Student: How does the starting antibody sit on this ANR family transcriptional regulator from Budvicia aquatica?

Target: MMSQRVLTWSGSNYSELARVAAEKERAHDWVEAITQWEQAAYMAKFPENRAWATARAEACRHRCAQTRRGLT

Starting design: VH: EVQLVESGGGVVQPGRSLRLSCAASGFIFFVSSMHWVRQAPGKGPEWVAVIQLNPSNKHSADSVKGRFTISRDNSFNTLYLQMNSLGPEDTAVYYCARFELAIGPNRNGKDGHFWGQGTLVTVSS VL: QSVLTQPPSVSGAPGQRVTISCTGSSSNSLSGGRVHWYQQLPGRAPKLLIFDDDNRPSGVPDRFSGSKSGTSASLAITGLQTEDEAYYYCQSRDVSPYRWVFGGGTKVTVL

Predicted complex (target, then binder):
Amino acid sequence: MMSQRVLTWSGSNYSELARVAAEKERAHDWVEAITQWEQAAYMAKFPENRAWATARAEACRHRCAQTRRGLT
Amino acid sequence: EVQLVESGGGVVQPGRSLRLSCAASGFIFFVSSMHWVRQAPGKGPEWVAVIQLNPSNKHSADSVKGRFTISRDNSFNTLYLQMNSLGPEDTAVYYCARFELAIGPNRNGKDGHFWGQGTLVTVSS
Amino acid sequence: QSVLTQPPSVSGAPGQRVTISCTGSSSNSLSGGRVHWYQQLPGRAPKLLIFDDDNRPSGVPDRFSGSKSGTSASLAITGLQTEDEAYYYCQSRDVSPYRWVFGGGTKVTVL
């Protein structure tokens, strides 16, 4: 059973980090989604994955800001 | 145009305290990890502390652990560094900074890594 | 504290190529991380020059380039110009313990 705690990047690869990030994003857990996407981007070996993960982190930042201001 | 403006530096005696402030603008502050970095005269930069966007996630360098506390006020887009028990080894220019773990090849780096101009702290008798 | 090792200085004549190494340590080998490079002019804050090993921010001339291989990263300056005389620092992050680390810096002198 998977914990709801943030995975550490120690011992994790891009695919695991990105999957968790996407789950947090779909759940609108923006702070954790941003954290996990940044960790995925850091661990990414391929430029395409790094570009994707950084773009998702930024999208989550904007969504989080819109939610805080009530502009969803 | 990201701006980070530090203040609160000055000359203090050993053993005293100072609180530094950093006013932030031009980016979404409350979802950004924020850092303090210092640079002693004639030396390279030394990372001091981070406060992440989840504010319970804080880390600091061993050299300042227990003496310095990083904090933030997201309502006023302000980062703080409380510095207690200051010694001569703490003399440095202190920079407020925004760092990301990775920026990505499709982004301009200025959006992910940015420094203020610094505030000087001198610990001297 | 410098965890990353850089030569203290390098020099070159105008138009030449210089390189600056940044070597990891047992606590930060660089192979699993991202390396950033900064240029610092006297009296100024460091300015991001290269990010994520080999990417240039807009406004940085293409004569600056970065690379990383194994436990070492390198900054190259081709077509060296007098305004390139500055201090250069590499930066990376340790995974455990969590901390950001810098190299000790390299003074580039243009002869």

Tutor: H: and L: mark the heavy and light chains, numbered sequentially; unprefixed residues are the target's. The first heavy loop lies against Arg61, Cys64 and Ala65, the second against Val31 and Ile34. The third stretches across Glu38, Ala41 and Ala51, and joins the light chain around Trp9 and Tyr42. Every structure and binding verdict here comes from computation, not experiment.

Student: What about H:alanine 102 to valine with H:glycine 104 to threonine? The alanine contacts Ala41; the glycine grazes Arg50 and Thr54.

Tutor: The pair is predicted to be harmless. H:Val102 adds Tyr42 and H:Thr104 reaches Glu58, but the antibody shifts and loses packing on Ile34 and Ala51, perhaps cancelling the gains.

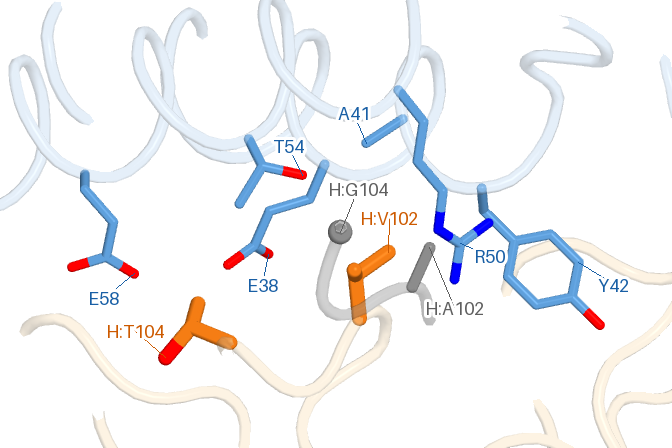
H:alanine 102 to valine and H:glycine 104 to threonine near Ala41, Tyr42 and Glu58, with old side chains gray, new ones orange and target residues blue. In every panel, a dashed line is a polar contact in that particular model; the text counts only contacts that most of the models share.

Student: H:Leu101 nestles among Trp9, Glu38, Gln39 and Tyr42. Suppose we take H:leucine 101 to phenylalanine and H:glycine 104 to aspartate?

Tutor: That is predicted to weaken binding, and no reliable placement emerges. The ring may crowd leucine's niche, or Glu58 may repel the aspartate.

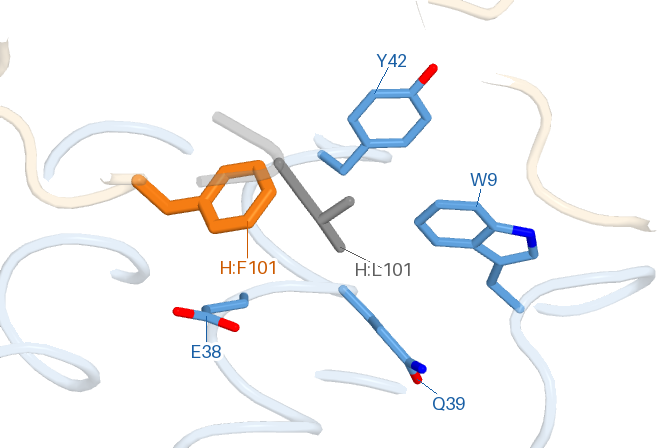
H:leucine 101 to phenylalanine, overlaid on the earlier pose, near Trp9 and Tyr42.

Student: And H:glutamate 100 to histidine, H:alanine 102 to tyrosine and H:arginine 107 to methionine? H:Glu100 pairs with Arg61 but lies near Glu38 and Glu58; H:Arg107 sits near Arg61.

Tutor: These are predicted to diminish binding. The arrangement becomes uncertain, so lost charges and added bulk beside Ala41 both remain suspects.

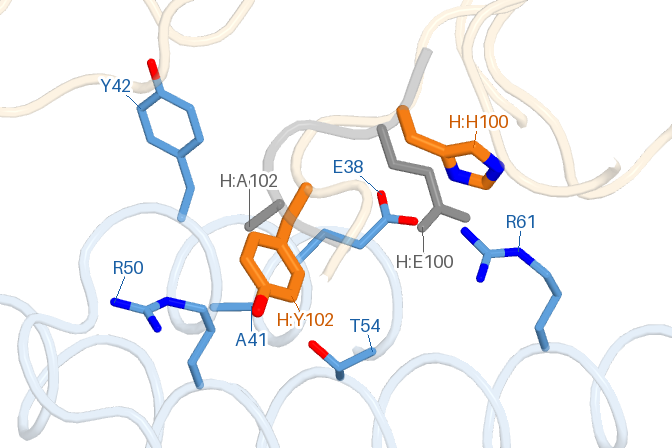
H:alanine 102 to tyrosine and H:glutamate 100 to histidine near Glu38, Ala41 and Arg61.

Student: Take H:leucine 53 to serine, H:proline 105 to phenylalanine and L:serine 92 to glycine. The leucine covers Val31 and Ile34, the proline meets Arg50 and Ala51, and the serine skims Tyr42.

Tutor: This variant is predicted to be very harmful, with no dependable docking. Giving up a hydrophobic contact while loosening the loop could explain it.

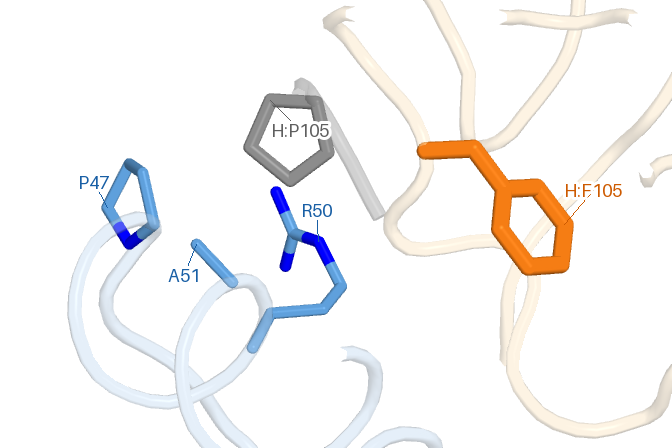
H:proline 105 to phenylalanine, superimposed on the earlier pose, near Pro47, Arg50 and Ala51.

Student: L:Gly33 brushes Tyr42. What does L:glycine 33 to asparagine do?

Tutor: It is predicted to leave binding about level. The amide hydrogen-bonds to Tyr42, but H:Glu100 loses its salt bridge, possibly an even trade.

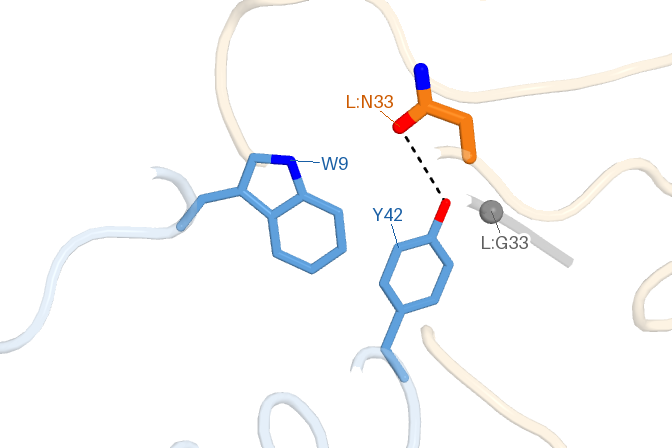
L:glycine 33 to asparagine beside Trp9 and Tyr42.

Student: How about H:phenylalanine 30 to histidine with L:glycine 32 to asparagine? The ring rests on Cys64, Ala65 and Arg68; the glycine grazes Tyr42.

Tutor: Together they are predicted to be harmless. The antibody shifts, histidine keeps Ala65 and Arg68, and asparagine adds little. Phenylalanine seems dispensable here.

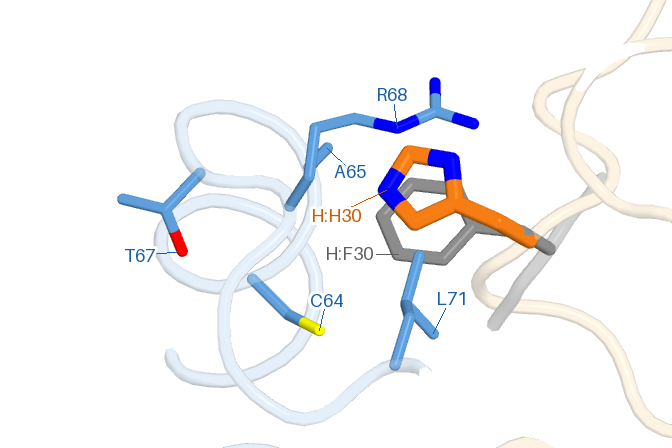
H:phenylalanine 30 to histidine near Cys64, Ala65 and Arg68.

Student: Consider H:leucine 53 to glutamine, H:glutamate 100 to methionine and H:alanine 102 to arginine, which contact Val31, Arg61 and Ala41 respectively.

Tutor: They are predicted to weaken binding sharply, leaving its geometry unresolved. Polar side chains may suit the two hydrophobic spots poorly, though no mutation is isolated.

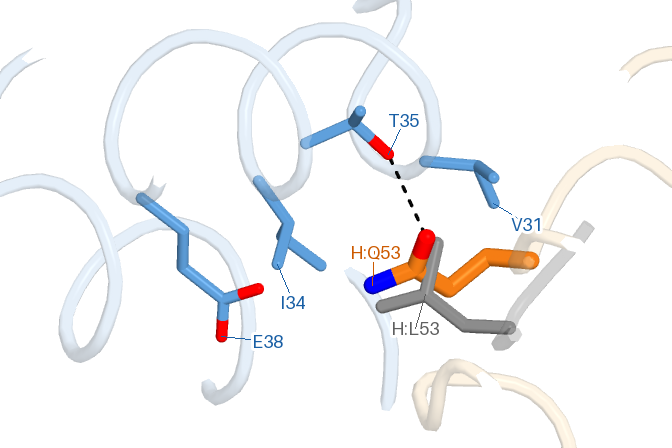
H:leucine 53 to glutamine near Val31 and Ile34.

Student: H:Val31 touches Ile34, Arg61 and Cys64. What of H:valine 31 to threonine, with L:glycine 32 to asparagine and L:glycine 33 to methionine at Tyr42's edge?

Tutor: Binding is predicted to hold steady. Threonine, shaped like valine, keeps the backbone hydrogen bond to Arg61 but loses Ile34. Methionine's new packing on Trp9 and Tyr42 may compensate.

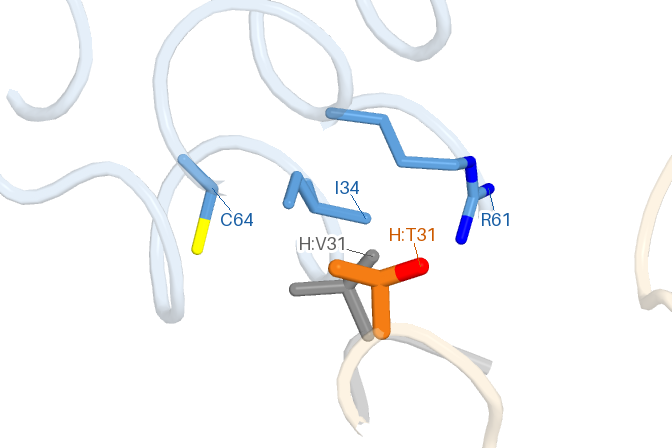
H:valine 31 to threonine near Ile34, Arg61 and Cys64.

Student: And H:glycine 104 to phenylalanine alone, by Arg50 and Thr54?

Tutor: It is predicted to be harmful. The ring meets Thr54, but its neighbours lose Ala41 and Ala51. Since threonine was tolerated, a large side chain probably pries the loop away.

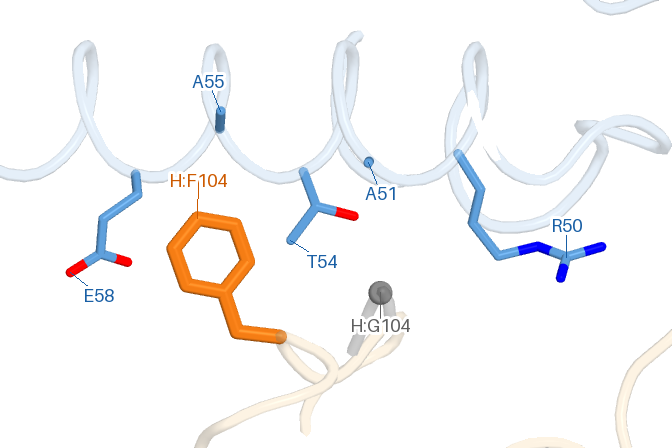
H:glycine 104 to phenylalanine near Ala51 and Thr54.

Student: What about H:leucine 53 to isoleucine, H:isoleucine 103 to methionine and H:proline 105 to alanine? H:Ile103 only skims Thr54.

Tutor: The trio is predicted to be harmless. H:Ile53 retains Val31, methionine still skims Thr54, and alanine loses contact. The proline's packing appears expendable.

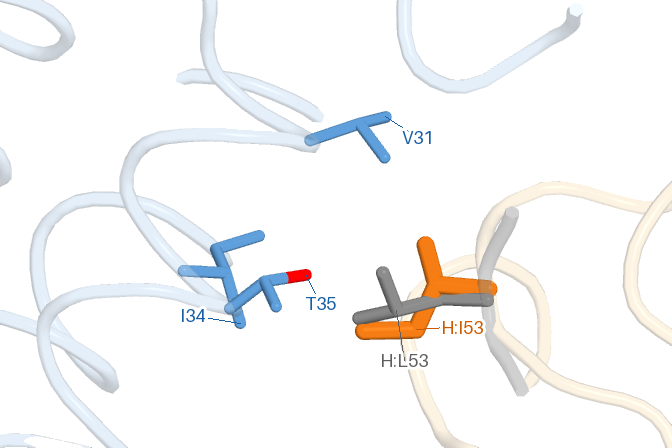
H:leucine 53 to isoleucine near Val31 and Ile34.

Student: Suppose H:phenylalanine 30 to histidine comes with L:arginine 93 to phenylalanine and L:valine 95 to isoleucine. L:Arg93 contacts Trp9 and hydrogen-bonds through its backbone to Tyr42; L:Val95 grazes Trp9.

Tutor: This is predicted to boost binding greatly, and becomes the current lead. L:Phe93 keeps that bond and packs against both aromatics, as does L:Ile95, which also reaches Ser10. H:Arg107 now pairs with Glu58, while H:Glu100 loses its bridge. Histidine appeared in a neutral variant, so better burial of the aromatic patch is the likelier cause.

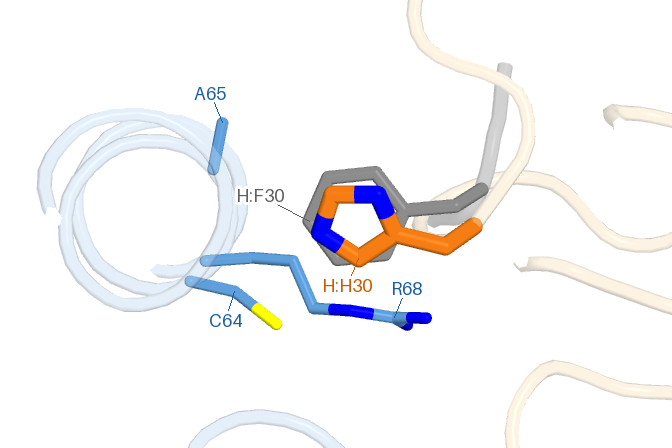
H:phenylalanine 30 to histidine beside Cys64, Ala65 and Arg68.

Student: From there, what about H:isoleucine 28 to tyrosine, H:valine 31 to lysine and H:leucine 101 to aspartate? They contact Ala65, Arg61 and the Trp9 niche respectively.

Tutor: The set is predicted to diminish binding severely, with no trustworthy placement. Lysine beside Arg61 and aspartate beside Glu38 could each bring repulsion.

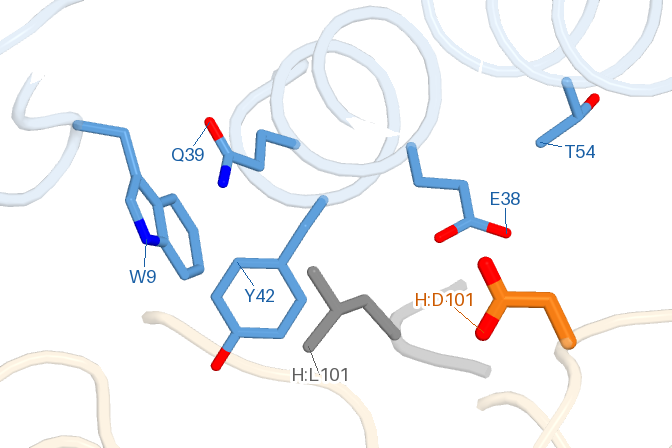
H:leucine 101 to aspartate, overlaid on the earlier pose, near Trp9, Glu38 and Tyr42.

Student: And H:asparagine 54 to glutamate, H:alanine 102 to leucine and H:arginine 107 to asparagine? H:Asn54 brushes Val31 and Glu32; the others hold Ala41 and Glu58.

Tutor: That is predicted to be very harmful. Leucine adds Tyr42, but the Glu58 salt bridge disappears and H:Leu101 loses Trp9. Those losses probably outweigh new light-chain contacts.

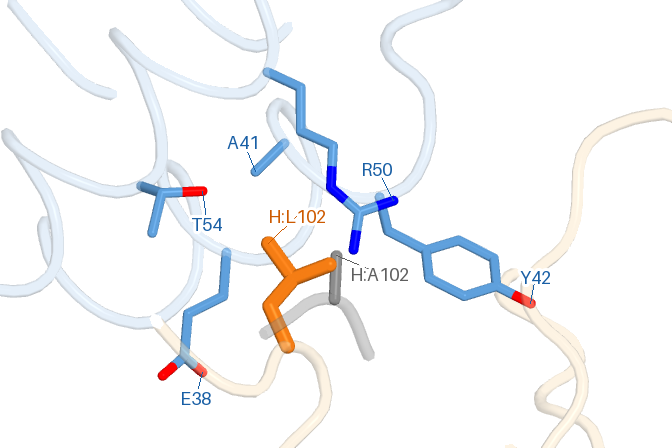
H:alanine 102 to leucine near Ala41 and Tyr42.

Student: Take H:phenylalanine 27 to leucine, H:alanine 102 to glycine and H:isoleucine 103 to valine. The phenylalanine makes no lasting target contact.

Tutor: They are predicted to weaken binding. Glycine gives up Ala41, and packing on Ala51 and Ser10 goes too. Alanine's methyl may help seat the loop.

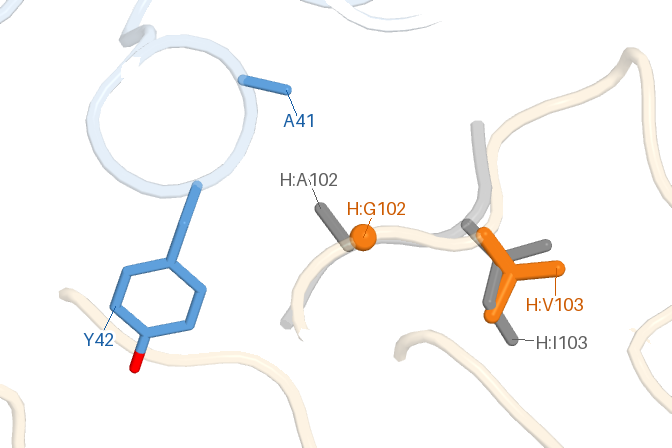
H:alanine 102 to glycine and H:isoleucine 103 to valine, with Ala41 and Tyr42.

Student: What of H:isoleucine 103 to tyrosine, skimming Thr54, with L:serine 96 to asparagine, away from the target?

Tutor: They are predicted to make little difference. Tyrosine only grazes Arg50 and Thr54 and asparagine stays clear, suggesting both positions are peripheral.

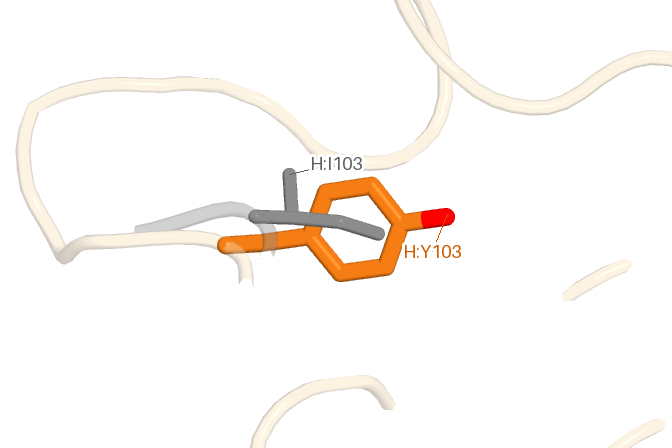
H:isoleucine 103 to tyrosine, with no target residue close enough to draw.

Student: How about H:isoleucine 28 to threonine, on Ala65, with H:glycine 112 to serine, off the interface?

Tutor: The pair is predicted to be helpful and becomes the current lead. Threonine keeps Ala65, H:Val31 gains it, and L:Asp52 pairs with Arg50. Serine touches no target residue, so the mutations' own contacts don't explain the gain.

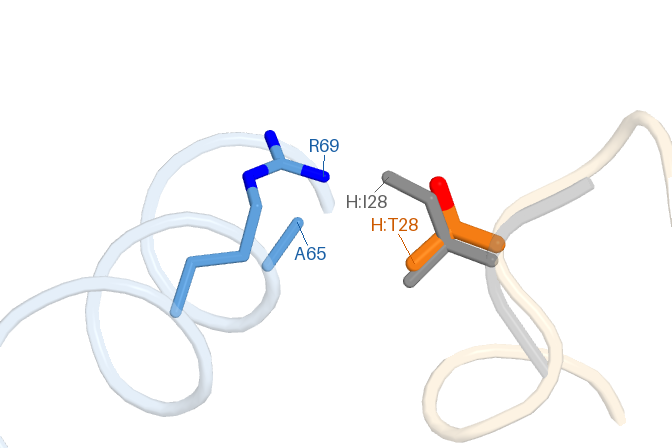
H:isoleucine 28 to threonine near Ala65 and Arg69.

Student: H:Ser32 has no stable contact. What does H:serine 32 to tyrosine do?

Tutor: It is predicted to strengthen binding and joins the current lead. The ring packs against Arg61, plausibly because aromatic faces suit arginine's flat guanidinium group. H:Pro105 regains Arg50, although L:Asp52 loses its bridge.

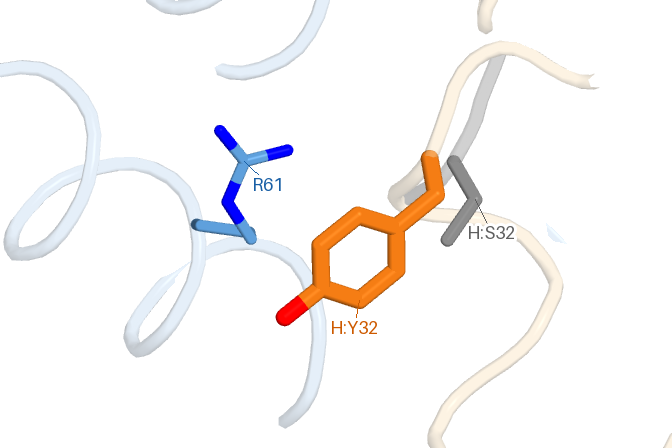
H:serine 32 to tyrosine beside Arg61.

Student: And H:valine 31 to phenylalanine, H:arginine 107 to glycine and L:arginine 34 to lysine? H:Val31 spans Arg61 to Ala65, H:Arg107 holds Glu58, and L:Arg34 contacts Tyr42 and Ala44's backbone.

Tutor: This is predicted to weaken binding greatly. Phenylalanine keeps valine's partners, but the antibody shifts, glycine abandons Glu58 and lysine loses Ala44. The missing polar anchors may be responsible.

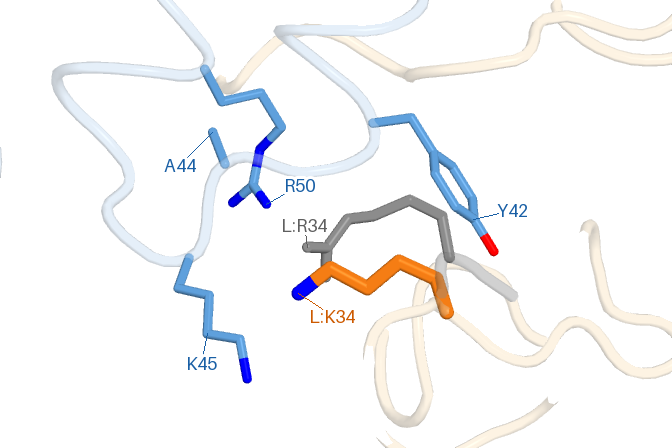
L:arginine 34 to lysine near Tyr42, Ala44 and Arg50.

Student: Which design comes out best?

Tutor: The one carrying H:Thr28, H:His30, H:Tyr32, H:Ser112, L:Phe93 and L:Ile95. It is predicted to bind far more strongly than the start, with a confidently modelled interface.

Its sequence: VH: EVQLVESGGGVVQPGRSLRLSCAASGFTFHVYSMHWVRQAPGKGPEWVAVIQLNPSNKHSADSVKGRFTISRDNSFNTLYLQMNSLGPEDTAVYYCARFELAIGPNRNGKDSHFWGQGTLVTVSS VL: QSVLTQPPSVSGAPGQRVTISCTGSSSNSLSGGRVHWYQQLPGRAPKLLIFDDDNRPSGVPDRFSGSKSGTSASLAITGLQTEDEAYYYCQSFDISPYRWVFGGGTKVTVL

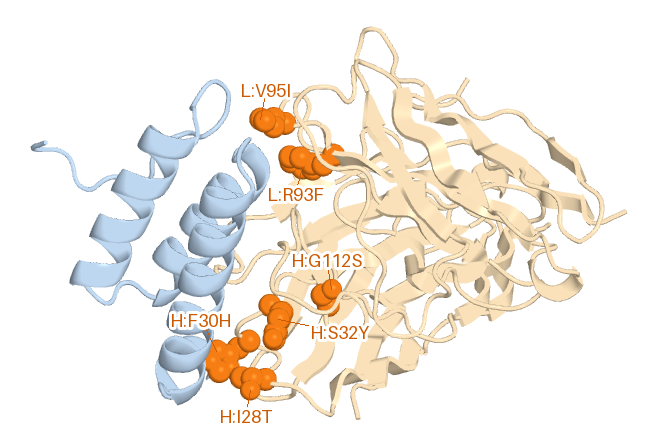
The final complex, target pale blue and antibody pale orange, with mutated side chains as orange spheres.

Student: So what does this target want?

Tutor: The predictions favor hydrophobic cover over Trp9 and Tyr42, from H:Leu101, L:Phe93 and L:Ile95. Around Arg61 they favor an aromatic at H:32 and a compact residue at H:31. They also favor an aliphatic side chain at H:53 for Val31, alanine or valine at H:102 for Ala41, and arginine at H:107 for Glu58.

Avoid a large ring at H:104. Charge at H:31 or H:101, polarity at H:53, bulk at H:102 and removing H:Arg107 also look unfavorable, though those mutations only came in combinations.